# A nanobody interface on Albugo coatomer subunit zeta

The starting design is a nanobody (VHH) that sits across strand and helix residues of coatomer subunit zeta from Albugo. All structures and binding effects here are model predictions, and experiments might show otherwise. Numbering is sequential along each chain and follows no antibody scheme.

Target sequence, possibly a single domain: MLQCVFVHSERYGALLTRYFDISIPLHARKQLEAVVERWWKRKRQEIDGSDKVMMCNQSYVLIRFLGELRVTLVGTGEYDEFVLHDVMGVLSAFLTTQLKKLTESAFLENYAAVVISLDEIIQCSHWESTELVPSSTRT

Starting nanobody: QVQLQESGGGLVQAGGSLRLSCAASGNISSLELSGWYRQAPGKEREFVAAIFSNGGTRYADSVKGRFTISRDNAKNTVYLQMNSLKPEDTAVYYCASIALGYWGQGTQVTVSS

Modelled complex:
């Protein structure tokens, strides 16, 4: 299951913390957010432009920078690093098209459209994941 | 469960002022990044203002210098002070918890000429 999507900026911190798994209690959400942020602080001085992957307990975490935006996907079960990479590809293409500029300002100005379309993107990925074995090469 | 409730909307003449309030119920660190959006009839919802956890603010160009967003953390409330109102400010105003992706129900603001 795709558990959540985060969007952060260096200047302002969290811009979006969207949980799709509503069963996760608030304290566990805050703990997950803290673990991801701590791991990111250790990794942020590494090679630019590459996706960063980690495991947190039984969750896969994928981080990609898109301009001023740091996008994080967290998944469990069939949502391994390969499925998350496919979801990130779709999400990255959407954000690039919708925002035109990958900036904090563009995110805020397009927030309503982003949140609505994010739900549609996740529903599509969830449908594909529940019906098929996850694969980046699915045709 | 987070619920956002806007208040303070109404009818006002051009050049007048209104103060909108957004009170959040439930367990909310969510007001740390909050904003106001508005939707005029037949138009898409548009950004008005945001306030970040560090107290920084951002405004749409159309409202800069006329509108002020503020937050009272003790009351879990975000405010939008709207001055020098124009007929083009007529819309339903929505409070948003931007970080959590939640919307309020909206409050109508009508500015007559």
């Amino acid at each position: 299951m795709l558990q959540c999507v985060f969007v952060h900026s260096e200047r302002y911190g969290a811009l979006l913390t969207r949980y799709f798994d509503i069963s996760i209690p608030l304290h566990a959400r805050k703990q997950l957010e803290a673990v991801v942020e701590r791991w990111w602080k250790r990794k942020r001085q590494e090679i630019d432009g590459s996706d960063k992957v980690m495991m947190c307990n039984q969750s896969y975490v994928l981080i990609r920078f898109l301009g001023e935006l740091r996008v994080t996907l967290v998944g469990t079960g069939e949502y391994d690093e390969f499925v998350l990479h496919d979801v990130m590809g779709v999400l990255s293409a959407f954000l690039t098209t919708q925002l035109k500029k990958l900036t904090e300002s563009a995110f805020l100005e397009n927030y309503a459209a982003v949140v609505i379309s994010l739900d549609e993107i996740i529903q599509c990925s969830h449908w594909e994941s529940t019906e098929l074995v996850p694969s980046s090469t699915r045709t | 469960q987070v619920q956002l409730q806007e208040s303070g909307g109404g009818l006002v003449q051009a050049g007048g002022s209104l103060r909108l309030s957004c009170a959040a119920s439930g367990n909310i660190s969510s007001l740390e990044l909050s904003g106001w959006y508005r939707q005029a009839p037949g138009k898409e919802r548009e950004f008005v203002a945001a306030i970040f956890s560090n107290g920084g603010t951002r405004y749409a160009d159309s409202v800069k210098g006329r509108f002020t967003i503020s937050r009272d953390n003790a009351k879990n409330t975000v405010y939008l002070q709207m001055n020098s109102l124009k007929p083009e400010d007529t819309a339903v105003y929505y409070c948003a918890s931007i970080a959590l992706g939640y919307w309020g129900q909206g409050t109508q603001v009508t500015v007559s000429s």

Binder residues F47, A50, F52 and I98 surround target L108, while framework residues Y37 and W103 lie against target Y111. The CDR3 backbone hydrogen-bonds to target T17 and Y111, and binder R58 forms a salt bridge with target E109. Each step substitutes binder residues in the working design, the best so far, and is compared with it.

## The CDR3 base and its neighbouring loops

Step 1 is A96K, at a CDR3 alanine with no stable target contact. The predicted effect is that binding gets much weaker. The variant cannot be placed reliably on the target, perhaps because a long, charged side chain has no room at the loop's base.

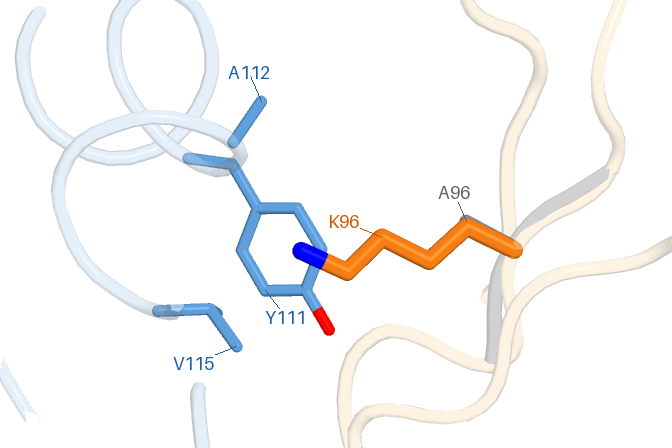
A96K is overlaid on the earlier pose near target Y111, A112 and V115, with the old side chain gray, the new one orange and target residues blue. Only one of the repeated predictions is pictured each time, with dashes for its possible hydrogen bonds; the text counts only contacts that most of the models share.

Step 2, F52L+S53I, changes CDR2, where F52 rests against target Y12 and L108 and S53 only grazes Y12. Predicted binding shows a large loss relative to the working design, and no dependable pose emerges. Removing the aromatic ring or enlarging the small polar serine could each be responsible.

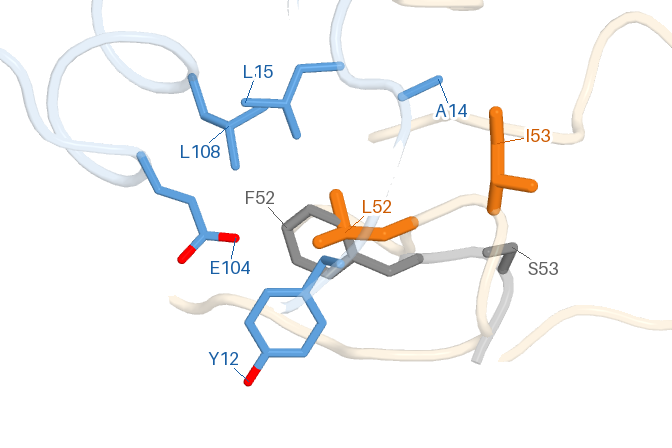
F52L+S53I is shown with target Y12, A14, L15, E104 and L108.

Step 3 is R58L+I98Y. Besides its salt bridge, R58 hydrogen-bonds to target S105, while I98 contacts target L108 and Y111. Modelled binding goes down, and the pose is uncertain. Leucine cannot make arginine's polar bonds and tyrosine may crowd position 98, but the two effects are not separated.

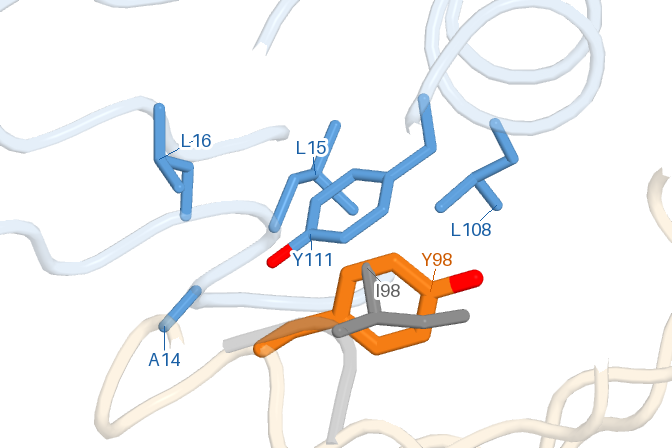
I98Y is shown with target A14, L15, L16, L108 and Y111.

Step 4, L33I+F52L, alters the CDR1 leucine touching target L15 and the ring beside target Y12 and L108. Binding is expected to weaken. Again there is no trustworthy pose. The overlap with step 2 casts suspicion on F52L, although isoleucine's branching might also disturb position 33.

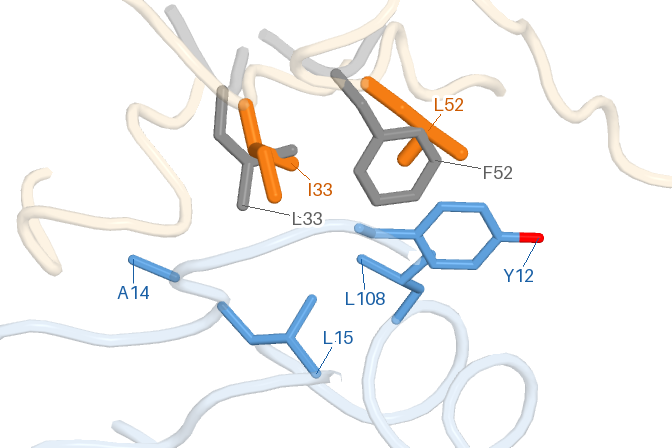
L33I+F52L is shown with target Y12, A14, L15 and L108.

Step 5 is S29I+N54H. S29 hydrogen-bonds to target K30, and N54 brushes target R11 and Y12. The computed result is a loss in binding, with no settled placement. Isoleucine lacks serine's hydroxyl and histidine is bulkier than asparagine, so either may contribute.

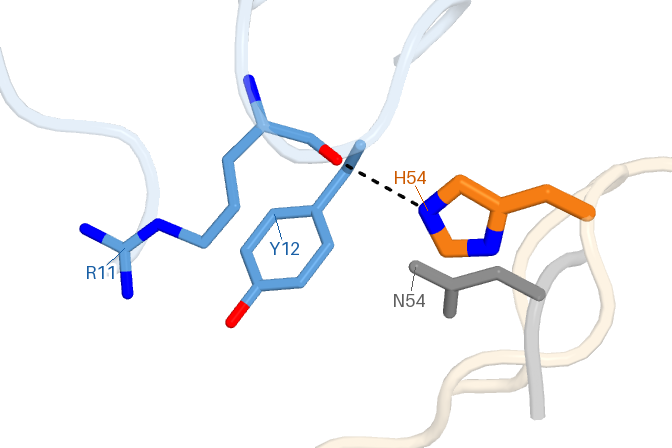
N54H is shown with target R11 and Y12.

## CDR3 along the target strand

Step 6, I98L, replaces the isoleucine that contacts target L108 and Y111 and bonds to Y111 through its backbone. Predicted binding goes up, and I98L is carried forward. Leucine keeps both interactions with Y111 but gives up L108. Elsewhere, binder E32 replaces S29 as the partner of target K30, forming a salt bridge, while binder L33 reaches target A14 and binder F52 reaches target L15. Moving the branch point away from the backbone may let the loops settle more comfortably.

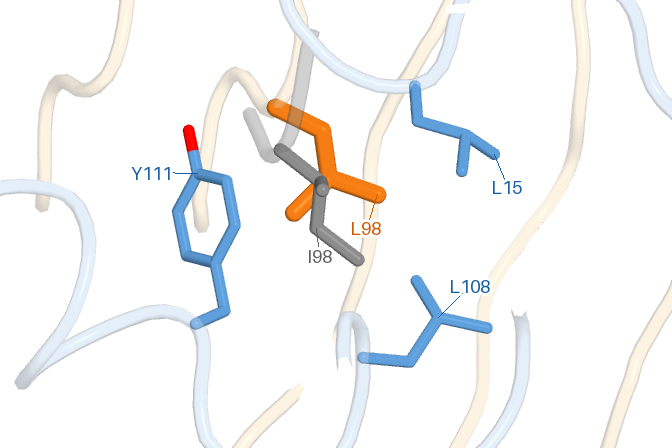
I98L is shown with target L15, L108 and Y111.

Step 7 is A99P+L100Y. The backbone of A99 hydrogen-bonds to target T17, and that of L100 to target R18. The predicted effect is stronger binding, so both substitutions join the working design. P99 retains the backbone pairing with T17 and touches target A14, which binder L33 releases. Y100 lies against T17 and hydrogen-bonds to target K30 and E33. Proline may stiffen the loop while tyrosine spans from strand to helix, though neither can be credited alone.

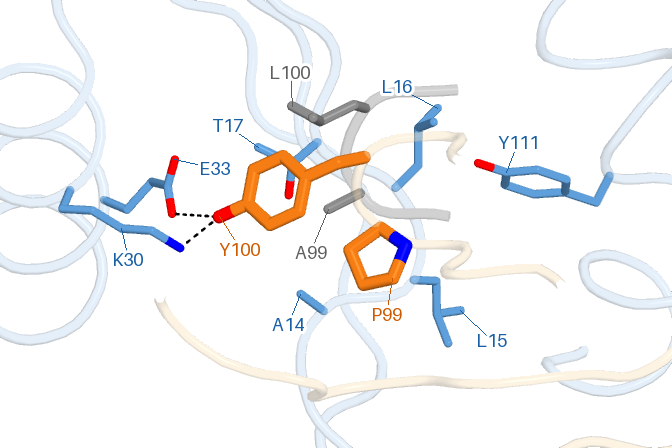
A99P+L100Y is shown with target A14, L15, L16, T17, K30, E33 and Y111.

## CDR1 and adjoining CDR3

Step 8, N27M, changes a residue in glancing contact with target L26. Modelled binding is on a par with the working design, which retains asparagine. Methionine makes the same faint contact, and binder F52 loses target L15. Position 27 seems too peripheral for added hydrophobicity to matter.

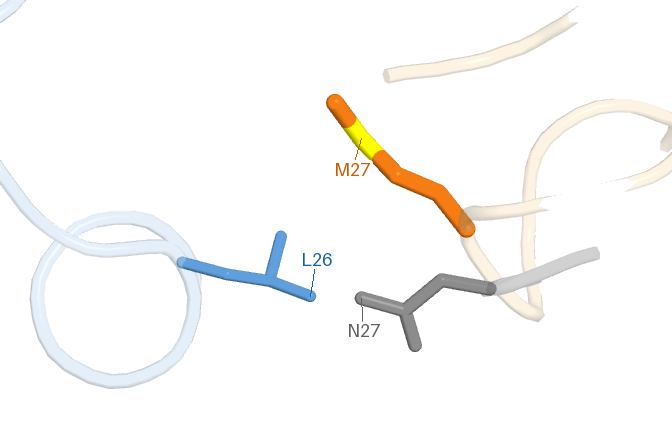
N27M is shown with target L26.

Step 9, E32D, shortens a glutamate that now only skims target A14. Computed binding stays put, and the substitution is not adopted. Aspartate has no lasting target contact, suggesting that little depends on this side chain's reach.

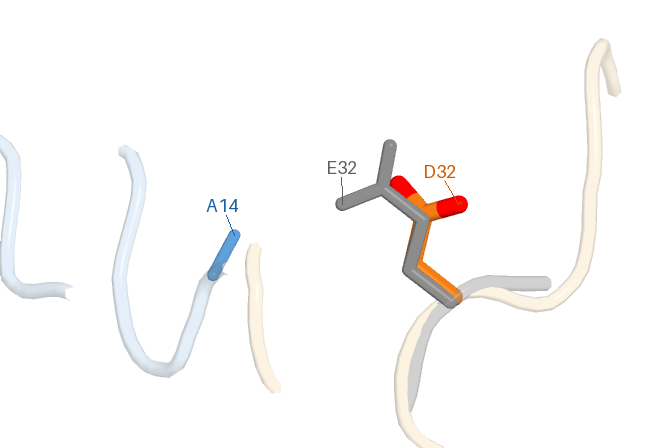
E32D is shown with target A14.

Step 10 is S29V+L98R. S29 is now only marginally in touch with target K30, whereas L98 engages target Y111 through side chain and backbone. Binding is expected to get much weaker, and the model finds no reliable arrangement. A charge forced into the hydrophobic surroundings of position 98 is a plausible cause, although S29V cannot be excluded.

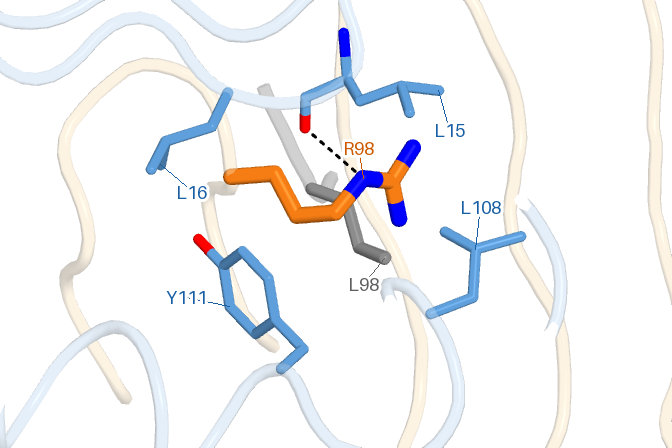
L98R is shown with target L15, L16, L108 and Y111.

## The middle of CDR3

Step 11 is S97N+P99T. S97 grazes target Y111, and P99 touches target A14 while pairing with the T17 backbone. The predicted result is a gain in binding, and both are kept. N97 remains marginal, but T99 preserves the pairing and now contacts target L16. Binder S53 also gains a hydrogen bond to the target Y12 backbone. Threonine's preference for extended conformations may suit this strand, though its contribution is not isolated.

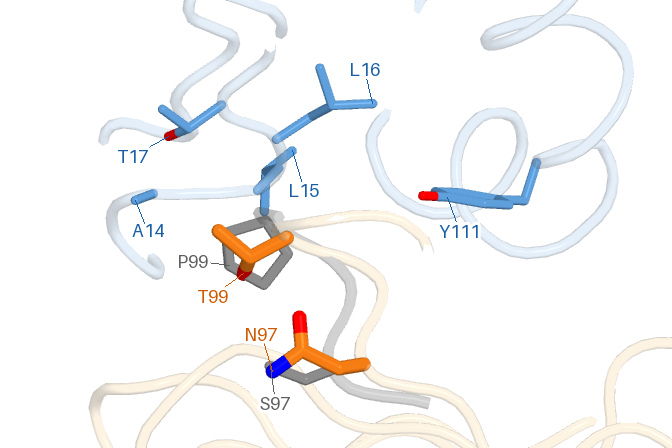
S97N+P99T is shown with target A14, L15, L16, T17 and Y111.

Step 12, L98Y+T99H, replaces the leucine at target Y111 and the threonine at target L16 and T17. Modelled binding falls sharply. The pose shifts: Y98 contacts target L15, L108 and Y111 and takes over the T17 backbone pairing, leaving H99 resting against T17. Binder Y37 and W103 gain contacts, but A50 and R58 lose target L108, and the S53 bond disappears. The two rings appear to be accommodated at the expense of CDR2.

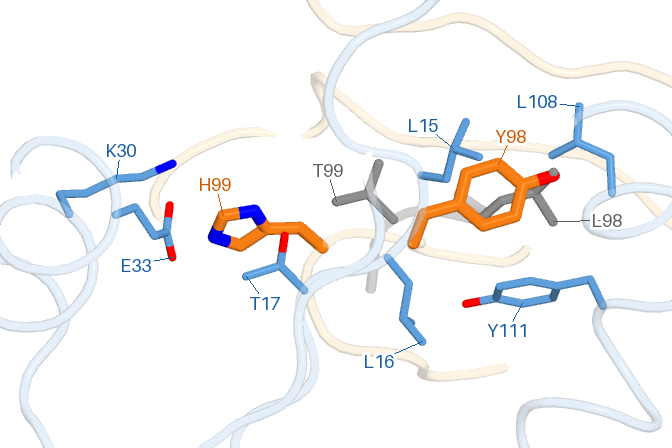
L98Y+T99H is shown with target L15, L16, T17, K30, E33, L108 and Y111.

## The CDR2 face and the CDR3 tip

Step 13 is F52M, at the ring that now bridges target Y12, L15 and L108. The computed effect is much weaker binding. Methionine reaches only Y12, and a new contact between binder Y100 and target E33 does not compensate. This single substitution suggests that the site needs a broad, rigid ring, consistent with the losses for both F52L variants.

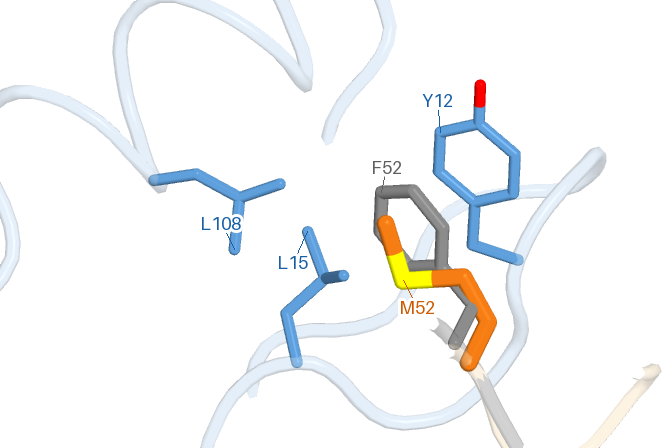
F52M is shown with target Y12, L15 and L108.

Step 14, R58E, reverses a charge. Here R58 forms a salt bridge with target E104, hydrogen-bonds to target Y12 and S105, touches target L108 and sits near the like-charged target R11. Predicted binding is level with the working design, so arginine stays. Glutamate keeps the Y12 bond and L108 contact and pairs with R11, but lies near E104. Each charge apparently trades an attraction against a repulsion.

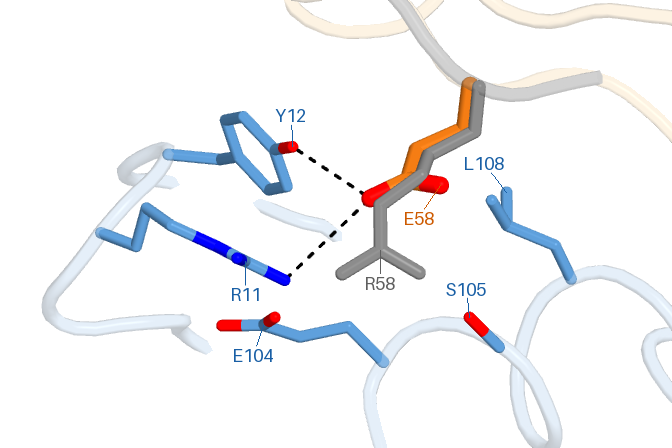
R58E is shown with target R11, Y12, E104, S105 and L108.

Step 15 is F52V+Y100Q. F52 spans target Y12, L15 and L108, while Y100 covers target T17 and bonds to target K30. Computed binding drops steeply, and no convincing pose remains. Valine probably cannot fill the phenylalanine's space, which leaves the separate effect of glutamine unknown.

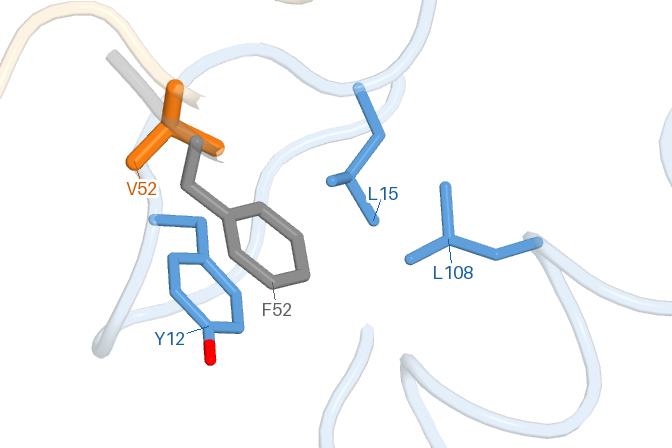
F52V is shown with target Y12, L15 and L108.

Step 16, T99S+Y100V, trims the residues that contact target L16, T17 and K30. Binding is expected to become much weaker. S99 keeps the T17 backbone pairing but loses L16, while V100 merely brushes T17 and target Y111 and cannot bond to K30. Binder S53 loses its bond too, and gains at binder R58, N97 and W103 do not offset this. Backbone pairing seems to need side-chain support.

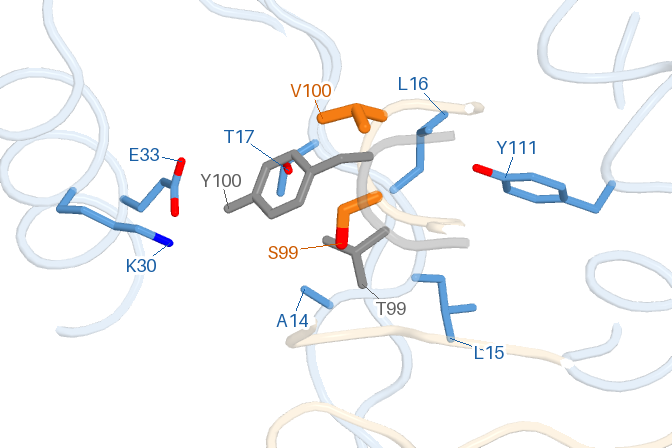
T99S+Y100V is shown with target A14, L15, L16, T17, K30, E33 and Y111.

## The resulting interface

The best design is that of step 11, carrying S97N+I98L+A99T+L100Y relative to the start. Its predicted binding is far stronger than the starting design's, and its interface is modelled with confidence.

Final sequence: QVQLQESGGGLVQAGGSLRLSCAASGNISSLELSGWYRQAPGKEREFVAAIFSNGGTRYADSVKGRFTISRDNAKNTVYLQMNSLKPEDTAVYYCANLTYGYWGQGTQVTVSS

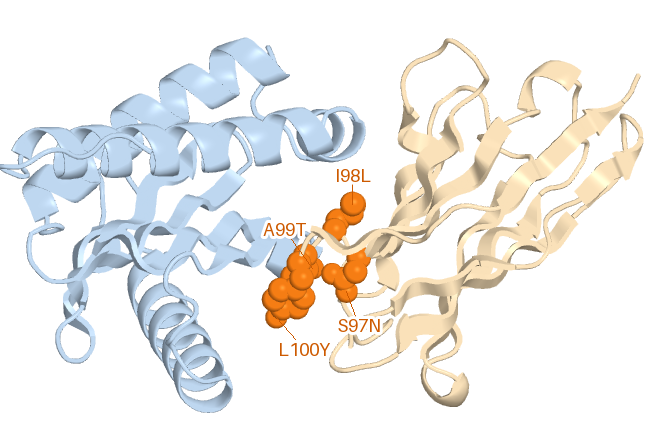
The whole final complex is shown with the target pale blue, the binder pale orange and side chains that differ from the start as orange spheres.

The predictions favor a binder that covers the hydrophobic surface of target Y12, L15, L108 and Y111. Phenylalanine at binder position 52 and leucine at 98 suit it best among the residues tried, supported by binder L33, Y37, F47, A50 and W103. Along the target strand, they favor a compact residue such as threonine at binder position 99, pairing with the T17 backbone, followed by a tyrosine that reaches target K30.

At the polar rim, binder S53 and N54 bond to the target backbone at Y12 and R11, and binder position 58 accepts arginine or glutamate. Binder positions 27 and 32 tolerate the substitutions tried. The predictions argue against lysine at 96 and against losing the ring at 52. On the less direct evidence of paired substitutions, they also disfavor tyrosine or arginine at 98 and shrinking 99 and 100 together.